Client: The target is the GIY-YIG domain of UvrABC system protein C from Methanococcoides burtonii.

Target sequence: ELPGVYLMKDISDNIIYIGKAKSLKKRVSQYFQSSKNHSSKTRAMVRKIADVDYIVTESEVAALILEANLVKKNRPHYNI

Starting nanobody, numbered sequentially along the chain: DVQLVESGGGVVQPGGSLRLSCVASGYTSGLILYGWYRQAPGKEREKVAHINTLGNTNYADSAKGRFTISRDESKNTVYLQMNSLRPEDTAAYYCRATSGYFLVKYWGQGTLVTVSS

The predicted pose of the binder on its target:
């Protein structure tokens, strides 16, 4: 319901992952559900998350564009 | 809505210990991440420790080996056990909780910790 971009940050305030979602509420909460089958890379990332910021966008297309620009600018560790 | 209330601060000598508590109330089912922050006079607020709902913990370099964050889910309470306290630990300590459901962050009012002889 709220499309946008989320920014995962570690305890030192470094951006470690940037993602987009059709529903920010749903996507962000899913990372912290014990019942989800996360890859070892995702589990390592989740252990380091100390903060989550987000930017609500007008559309999914706007979220896609913003996410691409932010990934290029920040080159977060977990965006490979 | 979520409210956070910290307690357990006080005055302690170097080498001493304190246990801070943060009780969360209100609509707490959506919370995904809890943290302790501190702000010393004349300094920026800094992250000290965090714990998520999966039990993962992380600590700032200044806290590693001396502080332990923990959570009691049944009491909606997060703790910061602070050992081997030093004068540089003197600060206002703040609890913070992040809601994945509301996409917001909640702060407590803070509790003062003074480490001096």
């Amino acid at each position: 319901e709220l499309p946008g971009v989320y920014l995962m940050k570690d305890i030192s305030d470094n951006i470690i992952y940037i993602g987009k979602a059709k529903s920010l509420k749903k996507r962000v909460s899913q990372y912290f559900q014990s019942s989800k089958n996360h890859s070892s890379k995702t589990r390592a990332m989740v252990r380091k998350i100390a903060d989550v910021d987000y930017i609500v966008t007008e559309s999914e297309v706007a979220a896609l564009i913003l996410e691409a620009n932010l990934v290029k600018k920040n080159r977060p560790h977990y965006n490979i | 809505d979520v409210q956070l209330v910290e307690s357990g601060g006080g005055v302690v000598q170097p080498g001493g210990s304190l246990r801070l508590s943060c009780v969360a109330s209100g609509y707490t089912s959506g919370l995904i991440l809890y943290g302790w922050y501190r702000q010393a006079p004349g300094k920026e607020r800094e992250k000290v420790a965090h714990i998520n709902t999966l039990g993962n913990t992380n600590y700032a370099d200044s806290a590693k080996g001396r502080f332990t964050i923990s959570r009691d889910e049944s009491k909606n309470t997060v703790y910061l056990q602070m050992n081997s306290l030093r004068p540089e630990d003197t600060a206002a300590y703040y609890c913070r909780a992040t809601s994945g459901y509301f996409l917001v962050k909640y702060w407590g009012q803070g509790t003062l910790v003074t480490v001096s002889s």

Consultant: All the structures and outcomes here are computed predictions, not laboratory measurements.

Client: What does Y101V do in the binder's CDR3?

Consultant: It is predicted to leave binding about the same. Tyr101 only grazes the target's Lys25 and Ser29, while valine settles against Lys25. That closer contact brings no clear benefit, so the parent keeps tyrosine.

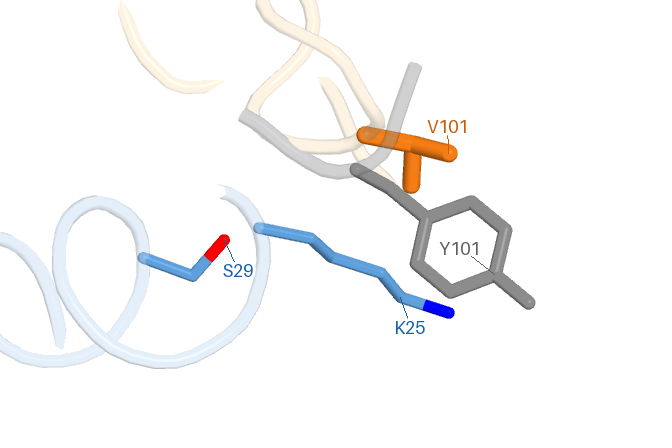
Y101V beside target Lys25 and Ser29, with the old side chain gray, the new one orange and target residues blue. The close-ups each come from a single predicted structure, whose polar contacts are dashed; a bond that most other predictions lack is treated as absent in the text.

Client: And N52F, in CDR2?

Consultant: This swap is predicted to impair binding severely. The binder's Asn52 rests against target Phe32. Pairing two aromatic rings might seem attractive, but the mutant has no reliable bound arrangement. Perhaps the ring is too large for the space.

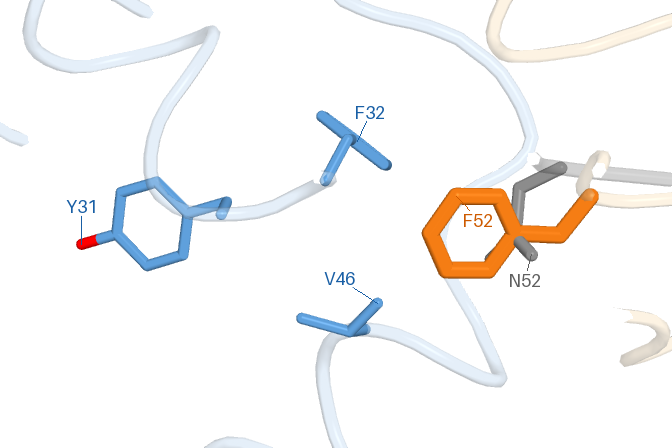
N52F with target Tyr31, Phe32 and Val46.

Client: What about L33W, in CDR1?

Consultant: Tryptophan is predicted to impair binding greatly. The binder's Leu33 lies against target Ala50, and after the swap the nanobody cannot be placed with confidence. Crowding is a plausible cause, though there are no trustworthy new contacts to inspect.

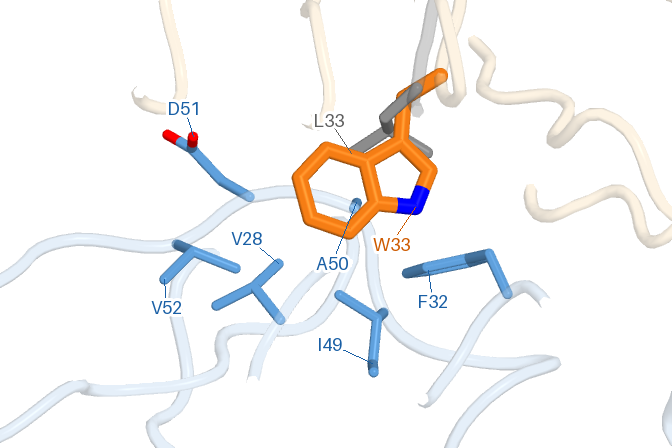
L33W with target Val28, Phe32 and Ile49 through Val52.

Client: How does N52K fare?

Consultant: It too is predicted to impair binding sharply. The packing of binder Asn52 on target Phe32 again gives way to an uncertain complex. Lysine and phenylalanine differ chemically but are both larger than asparagine, which suggests this position needs something compact.

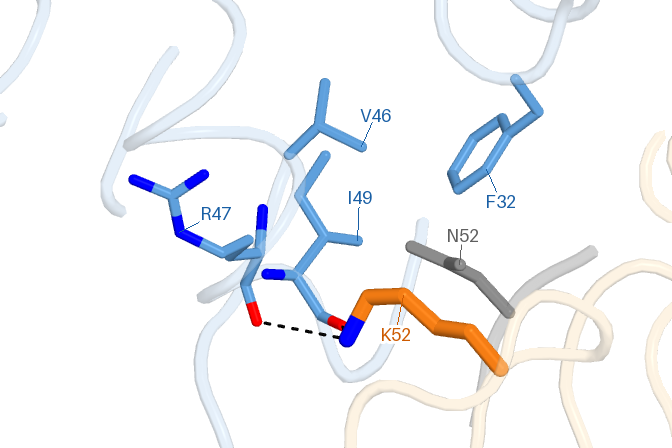
N52K with target Phe32, Val46, Arg47 and Ile49.

Client: What happens with T98L, in CDR3?

Consultant: Leucine is predicted to improve binding. Thr98 has no lasting contact with the target, whereas Leu98 reaches target Val52. The binder's Arg96 also gains a hydrogen bond to the backbone of target Ala50. The longer, nonpolar side chain probably fills space beside this target strand. This mutant becomes the parent.

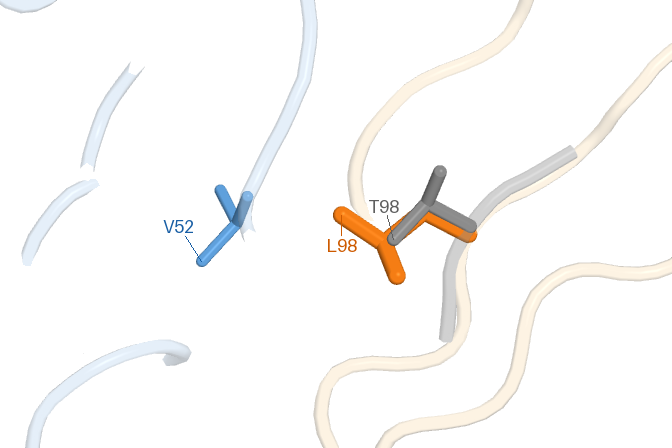
T98L beside target Val52.

Client: And L54I, in CDR2?

Consultant: Predicted binding hardly changes. The binder's Leu54 lies against target Phe32, Gln33 and Ser34, and isoleucine keeps only Phe32. That hints that the aromatic ring is the partner that matters most here. The parent retains leucine.

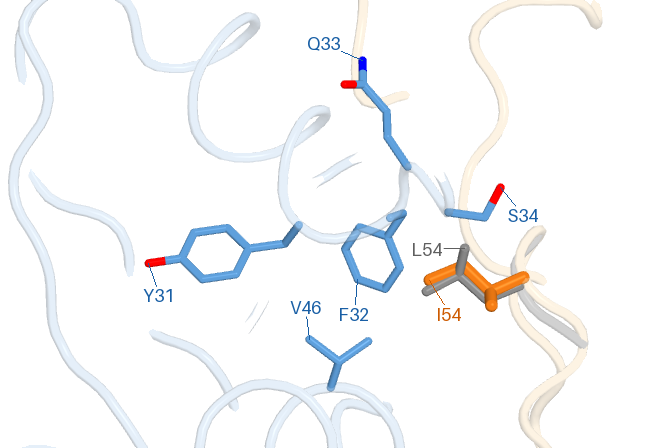
L54I with target Tyr31 through Ser34 and Val46.

Client: What does G100M do in CDR3?

Consultant: It is predicted to make little difference to binding. Gly100 skims target Lys25 and Ser29, while methionine packs against target Val28. The binder's His50 and Tyr101 gain hydrogen bonds, but its Arg96 loses the one to target Ala50, and packing on target Ser34 and Leu24 is reduced. The changes may cancel out, and glycine stays.

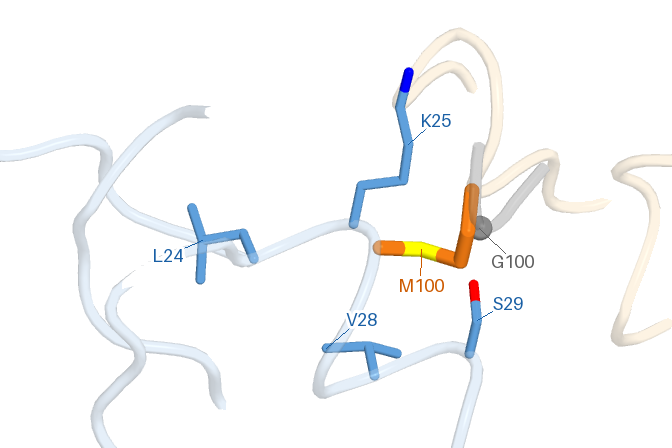
G100M with target Leu24, Lys25, Val28 and Ser29.

Client: How about L103D, in the same loop?

Consultant: This swap is predicted to improve binding. Leu103 touches target Leu24, Lys25 and Tyr54, and its backbone hydrogen bonds to Tyr54. Aspartate keeps just the packing on Tyr54. Elsewhere, binder His50 gains a hydrogen bond to the backbone of target Arg47, and binder Leu98 and Tyr101 meet target Asp51 and Lys26, respectively. Hydrogen bonds to the target backbone at Phe32 and Ala50 disappear, as does a contact with Gln33.

The contacts alone do not explain the gain, though a short, acidic side chain may suit the nearby target lysines. The parent now carries T98L+L103D.

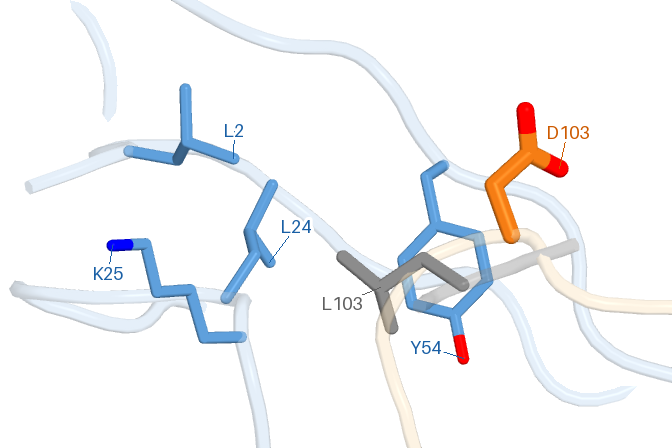
L103D with target Leu2, Leu24, Lys25 and Tyr54.

Client: Back in CDR2, what comes of L54M?

Consultant: Methionine is predicted to impair binding markedly. It keeps leucine's contacts with target Phe32 and Ser34 and adds Val46, so lost packing is no explanation. Since isoleucine is tolerated in an earlier parent, the site may prefer a branched side chain to a long, flexible one.

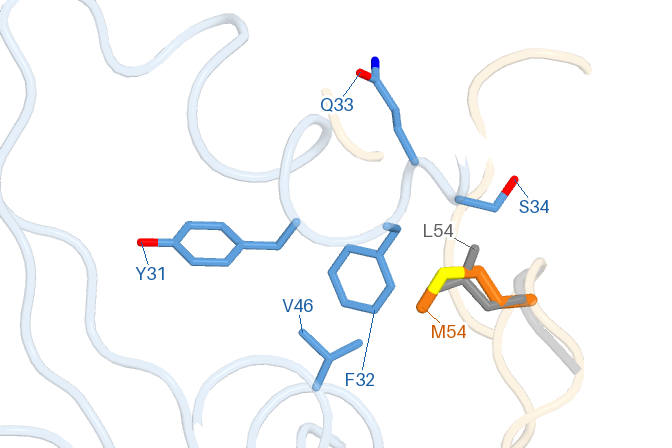
L54M with target Tyr31 through Ser34 and Val46.

Client: And R96S, in CDR3?

Consultant: It is predicted to impair binding heavily. Arg96 forms a salt bridge with target Asp51, while the short, uncharged serine makes no stable target contact. The binder's Leu98 shifts from target Asp51 to Val52, and CDR3 loses packing on target Lys26 and Leu2. Binder Leu33 picks up target Ile49, but losing the charge pair probably outweighs that.

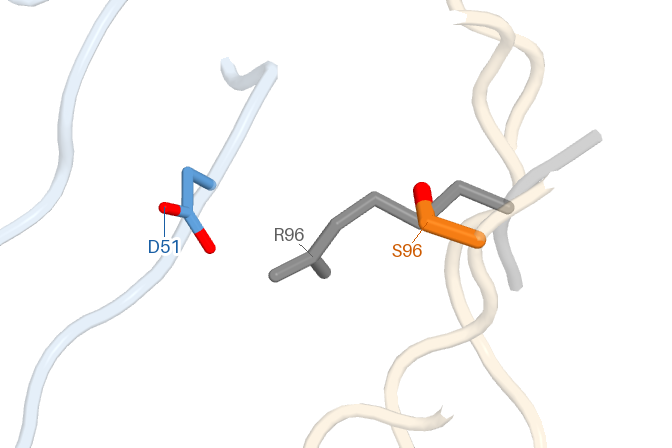
R96S beside target Asp51.

Client: What is the outcome for T53L, in CDR2?

Consultant: The swap is predicted to impair binding substantially. Threonine and leucine both merely brush target Phe32, so the contacts leave this unexplained. Threonine might help shape the binder's loop.

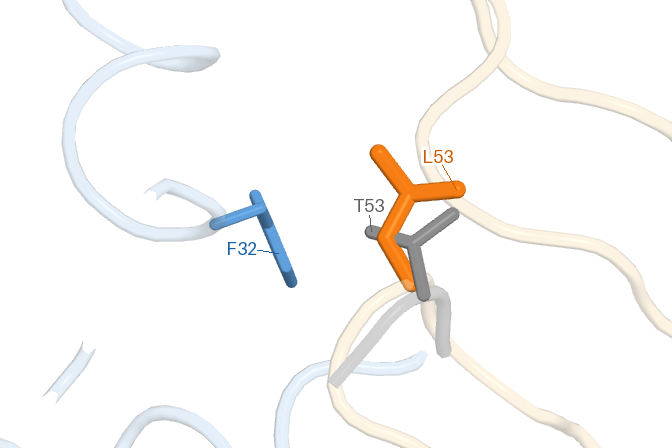
T53L beside target Phe32.

Client: What about Y101F?

Consultant: Removing that hydroxyl is predicted to impair binding strongly. In this parent, Tyr101 packs against target Lys25 and Lys26, and phenylalanine keeps only Lys25. The binder's neighboring Phe102 loses both its packing and its backbone-to-backbone hydrogen bond with Lys25, although binder His50 gains contact with target Ile49.

Valine also lacks the hydroxyl, yet is tolerated in the starting design, where tyrosine is scarcely engaged. The value of tyrosine may therefore depend on the rest of the loop.

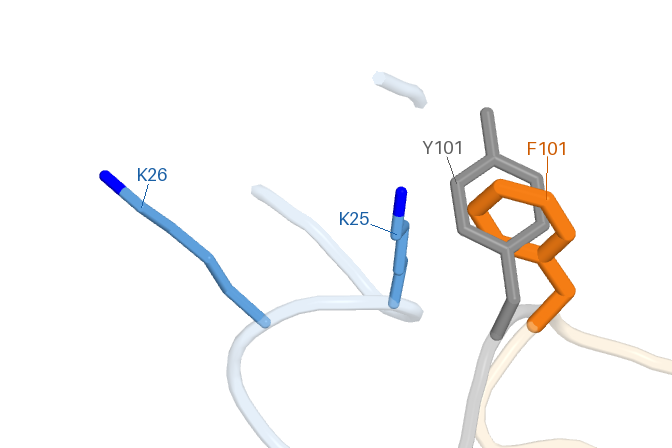
Y101F with target Lys25 and Lys26.

Client: How does D103W turn out?

Consultant: Tryptophan here is predicted to impair binding severely. The binder's Asp103 touches only target Tyr54, while the large ring also covers Leu24, Lys25 and Val28. However, binder Phe102 loses target Leu24, binder Tyr101 loses target Lys26, and binder Leu98 moves from target Asp51 to Val52. As leucine also trails aspartate, hydrophobic bulk here may displace its neighbors from better contacts.

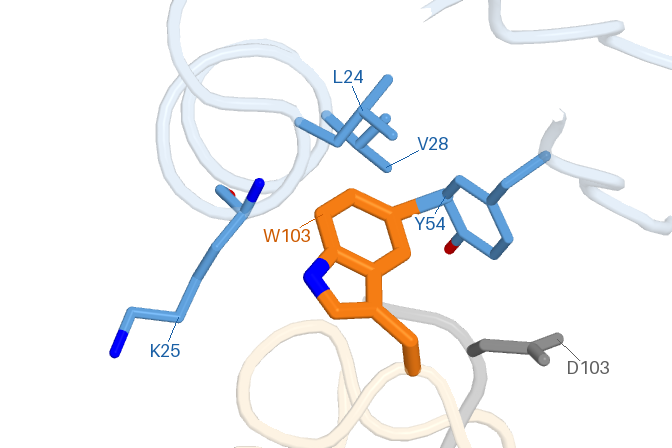
D103W with target Leu24, Lys25, Val28 and Tyr54.

Client: And Y59A, in CDR2?

Consultant: It is predicted to impair binding by a wide margin. Neither tyrosine nor alanine does more than graze target Ile11. Other binder residues gain packing on target Ile49 and Gln33, while CDR3 loses contacts with target Asp51, Lys26 and Leu24. The effect looks indirect, perhaps because the ring supports the nanobody's own structure.

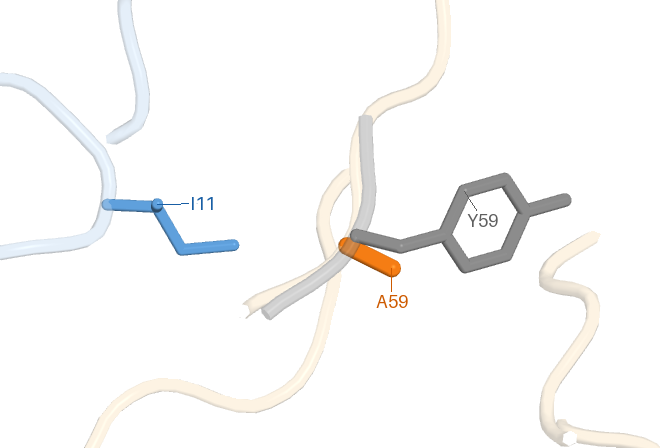
Y59A beside target Ile11.

Client: What does L33G do?

Consultant: Glycine is predicted to improve binding. The contact between binder Leu33 and target Ala50 vanishes, and glycine makes no steady one of its own. Instead, the binder's framework Lys47 packs against target Asp51, and binder Asn58 and Arg96 gain hydrogen bonds to the target backbone at Arg47 and Ala50. Binder His50 gives up its bonds to target Arg47 and Ile49, and binder Leu54 leaves target Ser34.

Taken with the tryptophan result, this suggests that less bulk lets the surfaces settle together better. L33G joins the parent.

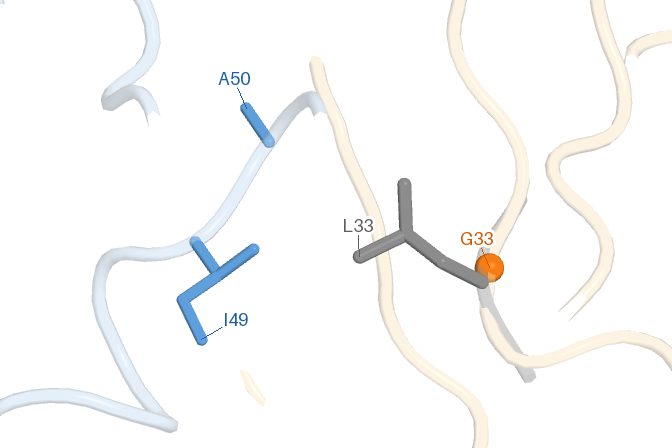
L33G with target Ile49 and Ala50.

Client: And next door in CDR1, I32L?

Consultant: This swap is predicted to impair binding greatly. Both isomers lie against target Phe32, but the polar contacts rearrange. Binder Lys47 loses its salt bridge to target Asp13 and its packing on Asp51, and it replaces binder Arg96 in bonding to the backbone of target Ala50. Binder Asn58 gains contact with target Lys48. The different branching may shift how the whole nanobody sits, and isoleucine stays.

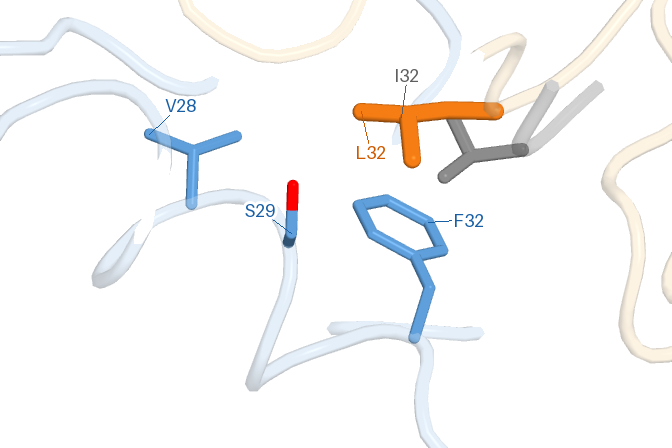
I32L with target Val28, Ser29 and Phe32.

Client: Which design is best overall?

Consultant: The one carrying L33G+T98L+L103D. Together these swaps are predicted to improve binding greatly over the start, and the interface is modelled with confidence.

Its sequence: DVQLVESGGGVVQPGGSLRLSCVASGYTSGLIGYGWYRQAPGKEREKVAHINTLGNTNYADSAKGRFTISRDESKNTVYLQMNSLRPEDTAAYYCRALSGYFDVKYWGQGTLVTVSS

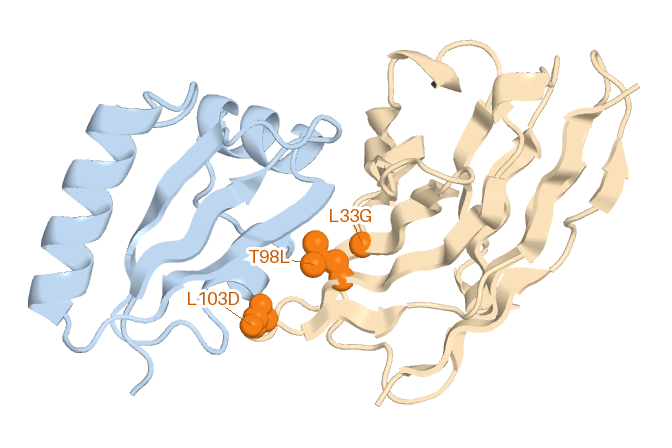
The final complex, with the target pale blue, the binder pale orange and side chains that differ from the start as orange spheres.

Client: So what does this target want from a binder?

Consultant: The predictions favor positive charges facing its aspartates: binder Arg96 at target Asp51, binder Lys105 at target Asp51 and Asp53, and binder Lys47 at target Asp13. Of these, only Arg96 is tested by a swap. Around target Phe32, they favor a closely fitted cluster of binder Ile32, a compact Asn52, and leucine or isoleucine at 54.

In CDR3, they favor a nonpolar Leu98 beside the target strand, Tyr101 against target Lys25 and Lys26, and a small, acidic Asp103. The binder's aromatic Phe102 then spreads across target Leu2, Leu24, Lys25, Tyr54 and Val56.

Elsewhere in the binder, they favor glycine at 33 and keeping Thr53 and Tyr59, however little those two touch the target. They argue against bulk at binder positions 33, 52 and 103, methionine at 54, and even the modest-looking I32L and Y101F. Extra contacts from one side chain do not by themselves mean better predicted binding.